The surface that this nanobody covers on its target, an Imm33-like domain-containing protein from Pseudomonadota, is built mainly from beta strands and their adjoining loops. It mixes aromatic and aliphatic side chains with several acidic ones. Nothing here has been measured: all structures and outcomes are computed predictions.

Target sequence: MTAPTAPTPQQKAVCDRYGLPVLVPEDMIAVALATLGRSPIYGTRIALPEGGNVSWFIHCGDYSDAEDFYQPVHAEHLHERLPHVMNYLCLPAGARFIIDTEGYEDVWIEAPDPGTAEAP

Starting nanobody sequence: EVQLLESGGGEVQPGGSLRLSCAASGFTSSDYSMSWYRQAPGKQREWVSHITPRGITHYAESVKGRFTISRDNAKNTLYLQMSSLRAEDTAVYYCARLSTIGGDLKLVWGQGTLVTVKP

Here is the predicted structure of the unmutated complex.
Amino acid sequence: MTAPTAPTPQQKAVCDRYGLPVLVPEDMIAVALATLGRSPIYGTRIALPEGGNVSWFIHCGDYSDAEDFYQPVHAEHLHERLPHVMNYLCLPAGARFIIDTEGYEDVWIEAPDPGTAEAP
Amino acid sequence: EVQLLESGGGEVQPGGSLRLSCAASGFTSSDYSMSWYRQAPGKQREWVSHITPRGITHYAESVKGRFTISRDNAKNTLYLQMSSLRAEDTAVYYCARLSTIGGDLKLVWGQGTLVTVKP
């Protein structure tokens, strides 16, 4: 297991812009690889389940509830295909974002569903 | 308990219009991104549109310019205004919200409402 990476200035800036605390991401992120190249880019961060290693879910364009829609990806590989997503990875649990490559950004926090002990 | 109840579906001729409604209960819908999905016979469920808490709307390419998502916060109700309907819009329509209960990401939706566009 590698040591946690400190947040970048850009990651802190996104959190500061919305008045949100910083939460370092896990090494693994769920990405819908078949959707890469589409727009906009959607992110959802859930509270990390006990024993789990993924809290971020990223897709582009249309969402599908197909069982194999998401694949695990190392966060450090994401910059190669989705460099703009990197700046959002320190948003806290409950965060949602919608971004594109032309400067569009919408970020908000959704309240946890009942039974989630560690949210917000 | 989170519940969503869709209504307003029916039969319509091509070029016609319908407005779908989704009554939400158990949560304040304006605090969440709310979505419409549809499922045509023999096909996977597909995303149609969503509206964010700040009121920003997004649409699937196949419905842009023809469908409008909106909400009435006083009634805790989501709408989908559909116009210029085509045969390929025939589907069961669902409103939906993401749920994070138990640390999983999954959609919550209701029974759906059927829209049939007849020639």
């Amino acid at each position: 297991m590698t040591a946690p990476t400190a947040p970048t200035p850009q990651q802190k800036a996104v959190c500061d812009r919305y008045g949100l605390p910083v939460l370092v991401p896990e090494d693994m992120i769920a990405v819908a690889l078949a959707t890469l190249g589409r727009s906009p880019i959607y992110g959802t961060r859930i509270a990390l389940p006990e024993g789990g290693n993924v809290s971020w879910f990223i897709h582009c364009g249309d969402y599908s509830d197909a069982e194999d829609f998401y694949q695990p990806v190392h966060a450090e590989h994401l910059h190669e295909r989705l460099p703009h997503v990197m700046n959002y990875l320190c948003l806290p649990a409950g965060a949602r974002f919608i971004i594109d490559t032309e400067g569009y950004e919408d970020v908000w926090i959704e309240a946890p569903d009942p039974g989630t002990a560690e949210a917000p | 308990e989170v519940q969503l109840l869709e209504s307003g579906g029916g039969e319509v001729q091509p070029g016609g219009s319908l407005r779908l409604s989704c009554a939400a209960s158990g949560f304040t819908s304006s605090d969440y991104s709310m979505s419409w999905y549809r499922q045509a016979p023999g096909k996977q469920r597909e995303w149609v549109s969503h509206i964010t808490p700040r009121g920003i709307t997004h649409y699937a390419e196949s419905v842009k310019g023809r469908f409008t998502i909106s909400r009435d916060n006083a009634k805790n109700t989501l709408y989908l205004q559909m116009s210029s309907l085509r045969a390929e819009d025939t589907a069961v329509y669902y409103c939906a919200r993401l749920s994070t209960i138990g640390g999983d990401l999954k959609l919550v939706w209701g029974q759906g409402t059927l829209v049939t566009v007849k020639p």

Residues are numbered sequentially along each chain, not by an antibody scheme. Each mutant is made from the best design so far, initially the starting nanobody, and compared with it.

The leucine 98 to aspartate mutant is predicted to bind the target far worse. In CDR3, the third binding loop, Leu98 only grazes target Thr44, Arg96 and Asp113, yet with aspartate the binder has no reliable placement. A short acidic side chain may be hard to accommodate so near target Asp113.

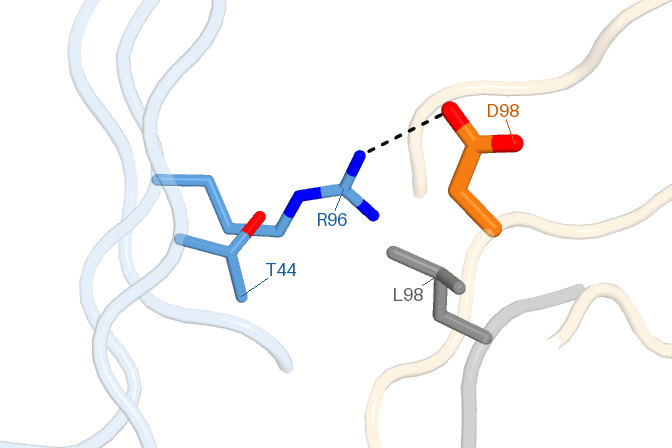
Leucine 98 to aspartate, with the old side chain in gray, the new one in orange and target Thr44 and Arg96 in blue. Here and below, any dashes link polar atoms that lie close in one sampled model; a bond that most other predictions lack is treated as absent in the text.

If we change proline 53 to leucine, the prediction is much looser binding. Pro53 in CDR2 rests against target Trp108, and the mutant yields no dependable complex. The compact proline ring probably both fits the tryptophan and shapes the loop.

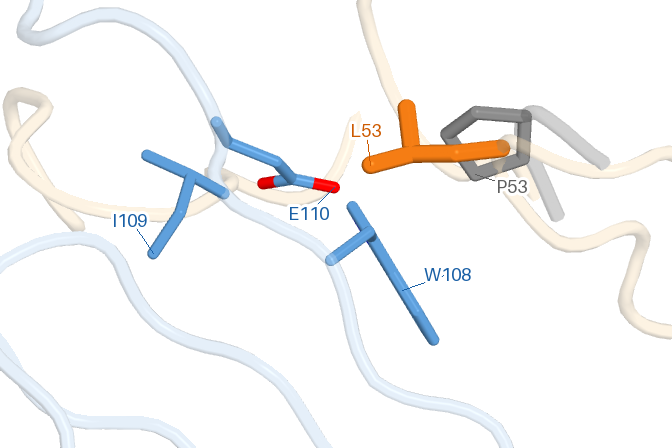
Proline 53 to leucine, overlaid on the earlier pose beside target Trp108, Ile109 and Glu110.

With the starting design as the baseline, changing leucine 98 to lysine keeps predicted affinity about level. Lys98 hydrogen-bonds to target Thr44, and binder Val2 gains contact with target Pro114. A long, positive side chain seems better tolerated here than aspartate, but it brings no clear advantage, so leucine stays.

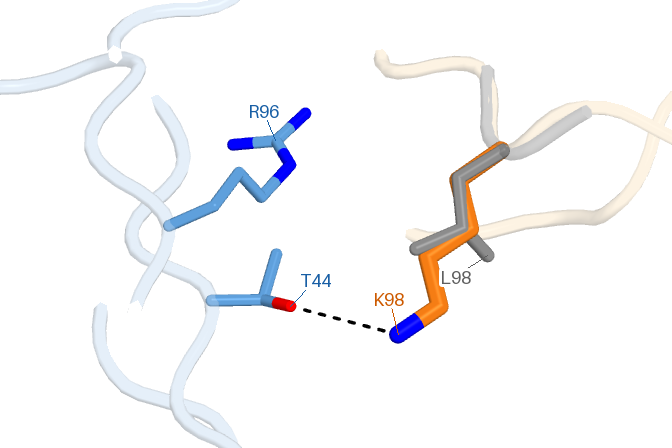
Leucine 98 to lysine, near target Thr44 and Arg96.

The binder is next modified by changing threonine 52 to histidine, and its computed affinity falls sharply. Thr52 in CDR2 hydrogen-bonds to target Asp106 and lies against Trp108. The mutant cannot be placed with confidence, perhaps because a histidine ring is too large for this space.

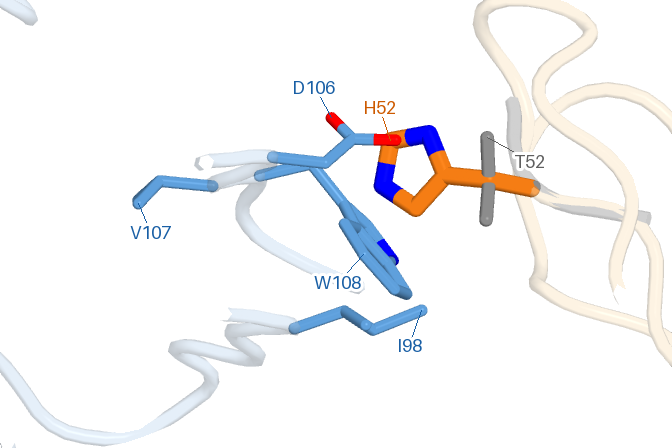
Threonine 52 to histidine, overlaid on the earlier pose among target Ile98, Asp106 and Trp108.

The tyrosine 32 to asparagine mutant is expected to bind far worse. Tyr32 in CDR1 leans on target Glu110 and hydrogen-bonds to the backbone of Ala111. Asparagine is probably too short to do the same, and no convincing binding mode remains.

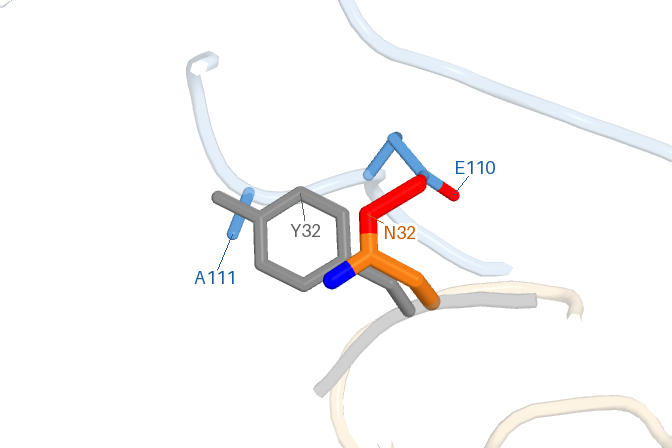
Tyrosine 32 to asparagine, beside target Glu110 and Ala111.

If we change serine 33 to asparagine, we see much looser modelled binding. Ser33 in CDR1 touches target Trp108, while its backbone hydrogen-bonds to target Glu110. The mutant's placement is uncertain, and a larger polar group may sit poorly against the aromatic ring.

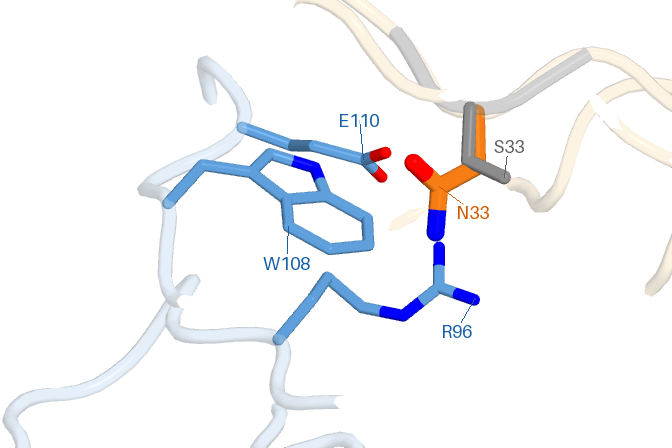
Serine 33 to asparagine, overlaid on the earlier pose near target Arg96, Trp108 and Glu110.

Relative to the starting design, changing isoleucine 56 to arginine raises predicted affinity. Both side chains at this CDR2 position lie against target Tyr104 and Asp106, but arginine adds a hydrogen bond to the backbone of target Glu105. Its long stem appears to preserve the packing while its charged tip suits an acidic strand. This mutant becomes the best design so far.

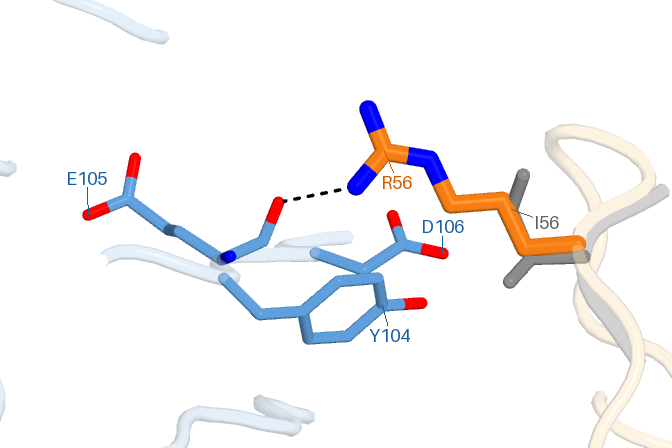
Isoleucine 56 to arginine, alongside target Tyr104, Glu105 and Asp106.

When this binder is modified by changing arginine 54 to tyrosine, its computed affinity falls. Arg54 in CDR2 forms a salt bridge with target Asp106, whereas tyrosine contacts target Trp108. Aromatic packing apparently does not repay the loss of the charge pair.

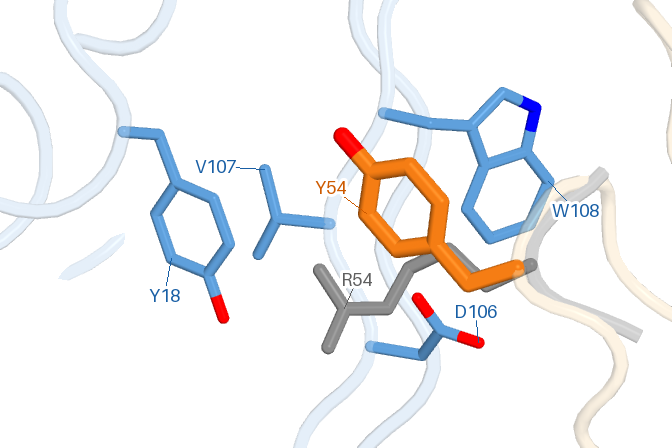
Arginine 54 to tyrosine, near target Tyr18, Asp106 and Trp108.

The mutant combining threonine 52 to valine with isoleucine 101 to lysine is predicted to bind about as well as the best design so far. Val52 keeps the contact with target Trp108 but loses the hydrogen bond to Asp106. In CDR3, Lys101 still touches target Asp113 and adds a backbone hydrogen bond to it. Valine resembles threonine in shape, so size may matter more than the hydroxyl at position 52, although the two changes could offset each other. Neither is kept.

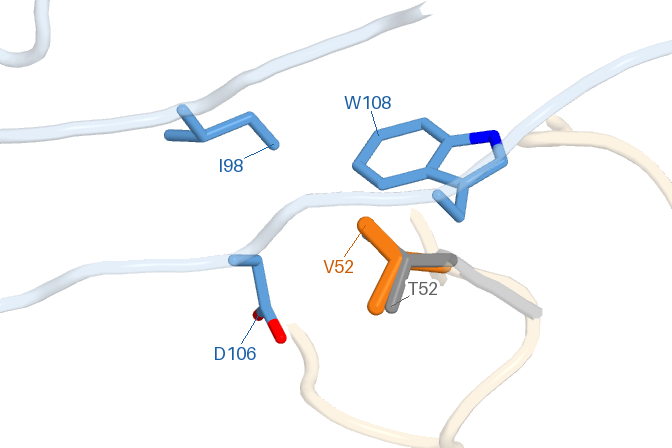
Threonine 52 to valine, among target Ile98, Asp106 and Trp108.

If we change serine 29 to leucine and threonine 100 to isoleucine, the prediction is much tighter binding. Position 29 in CDR1 makes no consistent target contact before or after. In CDR3, Thr100 touches target Ile46, while Ile100 also reaches Thr44 and Gly94, and its backbone hydrogen bond moves from target Asp113 to Glu110.

The whole binder shifts. Its Trp47 and His58 meet target Pro40, and Trp47 hydrogen-bonds to target Tyr42. Meanwhile binder Tyr32 and Ser33 lose their hydrogen bonds to the target, and binder His50 leaves target Tyr42. Broader nonpolar packing by Ile100 is a plausible contributor, but neither change is tested alone. Both are carried forward.

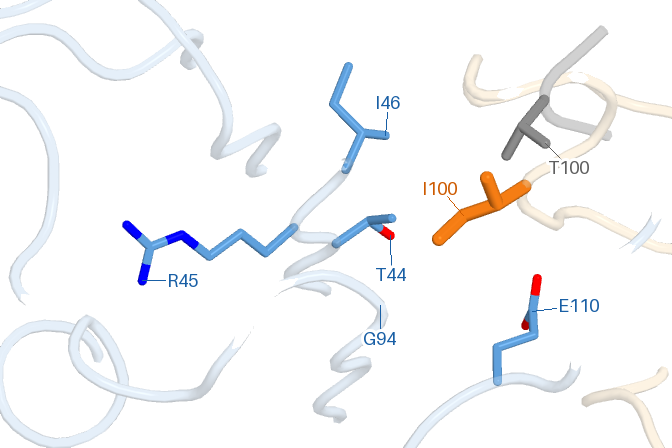
Threonine 100 to isoleucine, with the old binder overlaid on the new pose near target Thr44, Ile46, Gly94 and Glu110.

Against this new baseline, changing serine 33 to leucine raises modelled affinity. Where serine touches only target Trp108, leucine spans Tyr42, Ile98 and Trp108. This hydrophobic patch would explain why leucine fares better than the similarly sized but polar asparagine. Elsewhere, binder His50 regains target Tyr42, binder Trp47 meets target Asp62, and binder Arg54 hydrogen-bonds to the backbone of target Val107. Leu33 is kept.

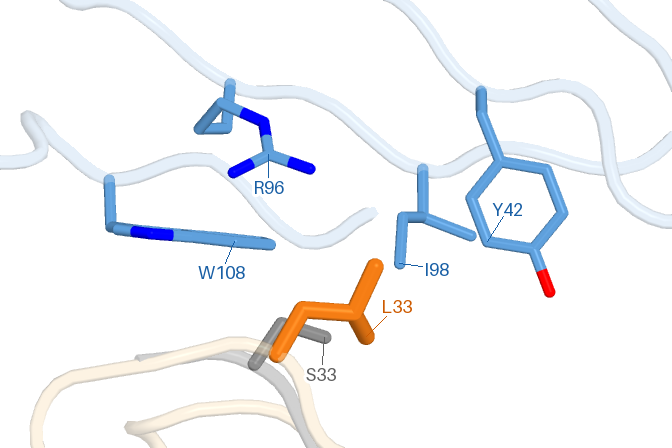
Serine 33 to leucine, among target Tyr42, Ile98 and Trp108.

The binder is then modified by changing leucine 33 to phenylalanine and arginine 54 to serine, and its predicted affinity drops steeply. No trustworthy complex emerges. Phenylalanine may crowd the patch that leucine fills, and serine cannot form the salt bridge to target Asp106, but the two effects cannot be separated.

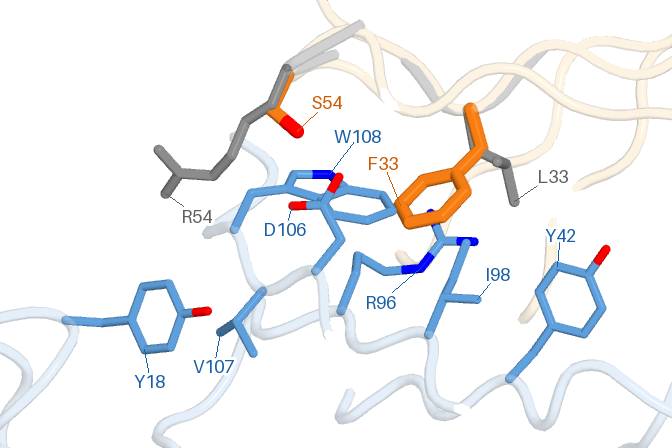
Leucine 33 to phenylalanine and arginine 54 to serine, overlaid on the earlier pose near target Tyr42, Ile98, Asp106 and Trp108.

The leucine 107 to glutamate mutant is expected to bind worse. Either side chain at this CDR3 position contacts target Tyr63, and in the mutant binder Leu105 engages that tyrosine too. However, Trp47 in the binder's framework loses its contact with target Pro40 and its hydrogen bonds to Tyr42 and Asp62. A carboxylate may be a poor partner for an aromatic ring in an already acidic loop.

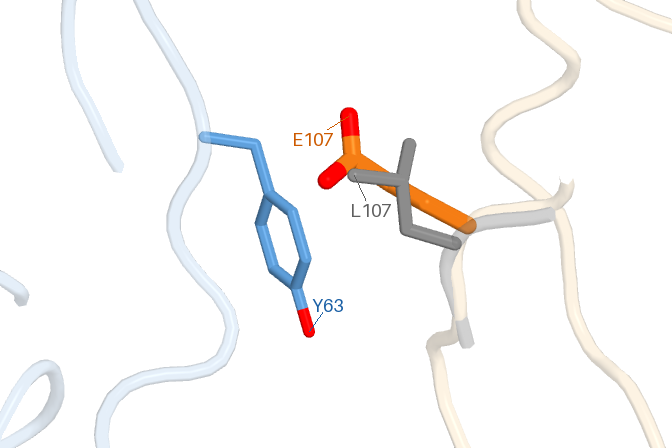
Leucine 107 to glutamate, beside target Tyr63.

If we change proline 53 to glycine and leucine 105 to aspartate, computed binding is far looser. Pro53 normally rests on target Trp108, and Leu105 in CDR3 on target Thr44; without them the binder finds no well-defined position. Added loop flexibility, a charge at a packing site, or both could be responsible.

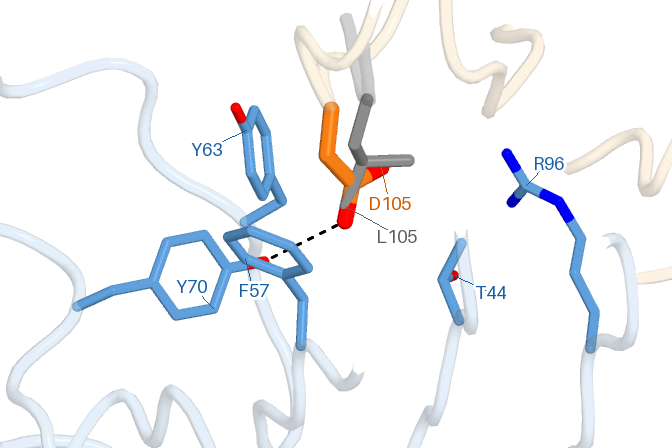
Leucine 105 to aspartate, near target Thr44, Phe57, Tyr63 and Tyr70.

Compared with the best design so far, changing leucine 105 to proline greatly lowers predicted affinity. Proline retains target Thr44, adds Phe57 and Tyr70, and makes a backbone hydrogen bond to Tyr63, so the local contacts do not explain the result. Binder Trp47, Arg54 and His58 lose contacts with target Asp62, Val107 and Pro40, respectively, which suggests that a constrained CDR3 disturbs the wider fit.

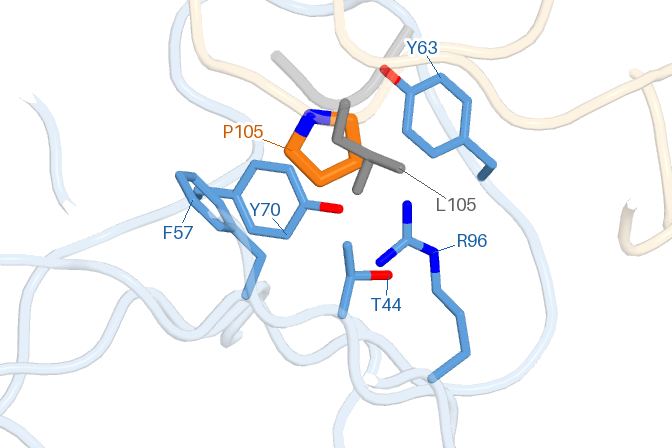
Leucine 105 to proline, near target Thr44, Phe57, Tyr63 and Tyr70.

When the binder is modified by changing leucine 33 to valine and leucine 98 to glutamine, its modelled affinity falls a long way. In the best design so far, Leu98 touches target Tyr63 and makes a backbone hydrogen bond to target Arg96. The mutant has no reliable pose. Valine may underfill the patch by target Trp108, and glutamine may pack less well than leucine, but neither can be singled out.

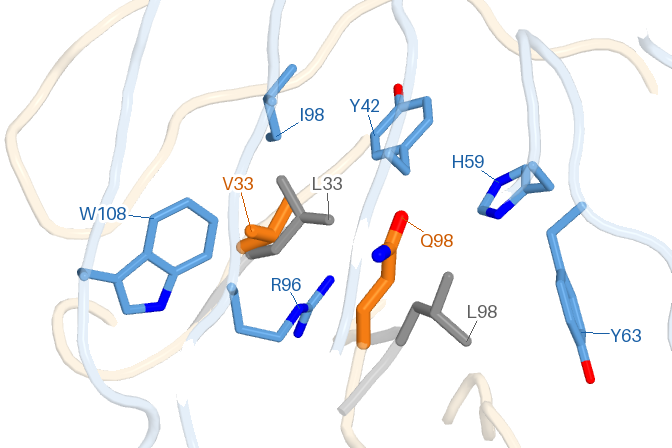
Leucine 33 to valine and leucine 98 to glutamine, near target Tyr42, Tyr63, Arg96 and Trp108.

The mutant combining leucine 105 to proline with leucine 107 to glutamate is predicted to bind far worse. Pro105 touches target Phe57 instead of Thr44, and Glu107 stays on target Tyr63. Binder Trp47, Arg54 and Gly102 lose hydrogen bonds to target Tyr42, Val107 and Asp113, respectively. Each change is unfavorable alone, and pairing them offers no rescue.

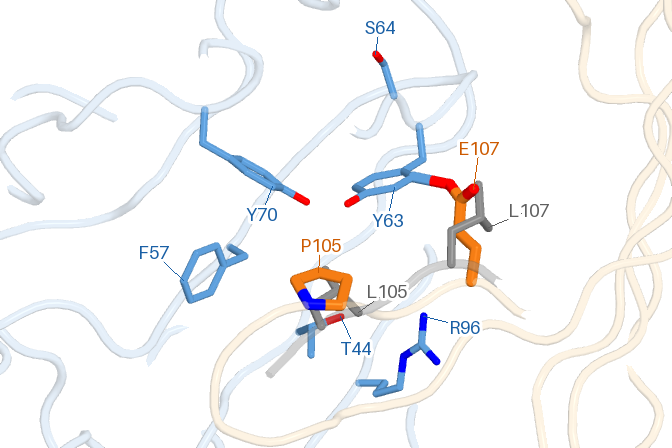
Leucine 105 to proline and leucine 107 to glutamate, near target Thr44, Phe57 and Tyr63.

The best design overall combines serine 29 to leucine, serine 33 to leucine, isoleucine 56 to arginine and threonine 100 to isoleucine. It is predicted to bind far better than the start, with a confidently modelled interface.

Final sequence: EVQLLESGGGEVQPGGSLRLSCAASGFTLSDYLMSWYRQAPGKQREWVSHITPRGRTHYAESVKGRFTISRDNAKNTLYLQMSSLRAEDTAVYYCARLSIIGGDLKLVWGQGTLVTVKP

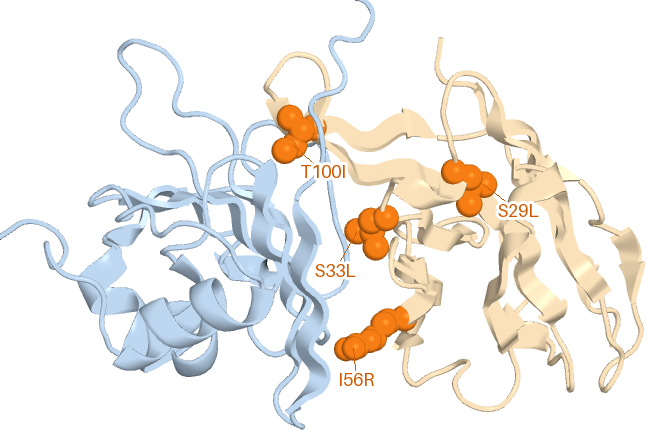
The final complex, with the target in pale blue, the binder in pale orange and the side chains that differ from the start as orange spheres.

Against this target, the predictions favor well-fitted nonpolar side chains on the exposed strands. Binder Leu33 covers target Tyr42, Ile98 and Trp108, with Pro53 and a small branched residue at binder position 52 also against the tryptophan. Binder Ile100, tested only together with Leu29, lies over target Thr44 and Ile46. The acidic parts of the surface favor arginine: binder Arg54 and Arg56 engage the strand around target Asp106, and the unvaried binder Arg97 pairs with target Asp113.

The predictions also favor keeping binder Tyr32, Leu105 and Leu107, along with the framework contacts of Trp47. They argue against acidic residues at binder positions 98 and 107, asparagine at 32 or 33, added bulk at 52 or 53, and proline at 105, even where such a change adds contacts nearby.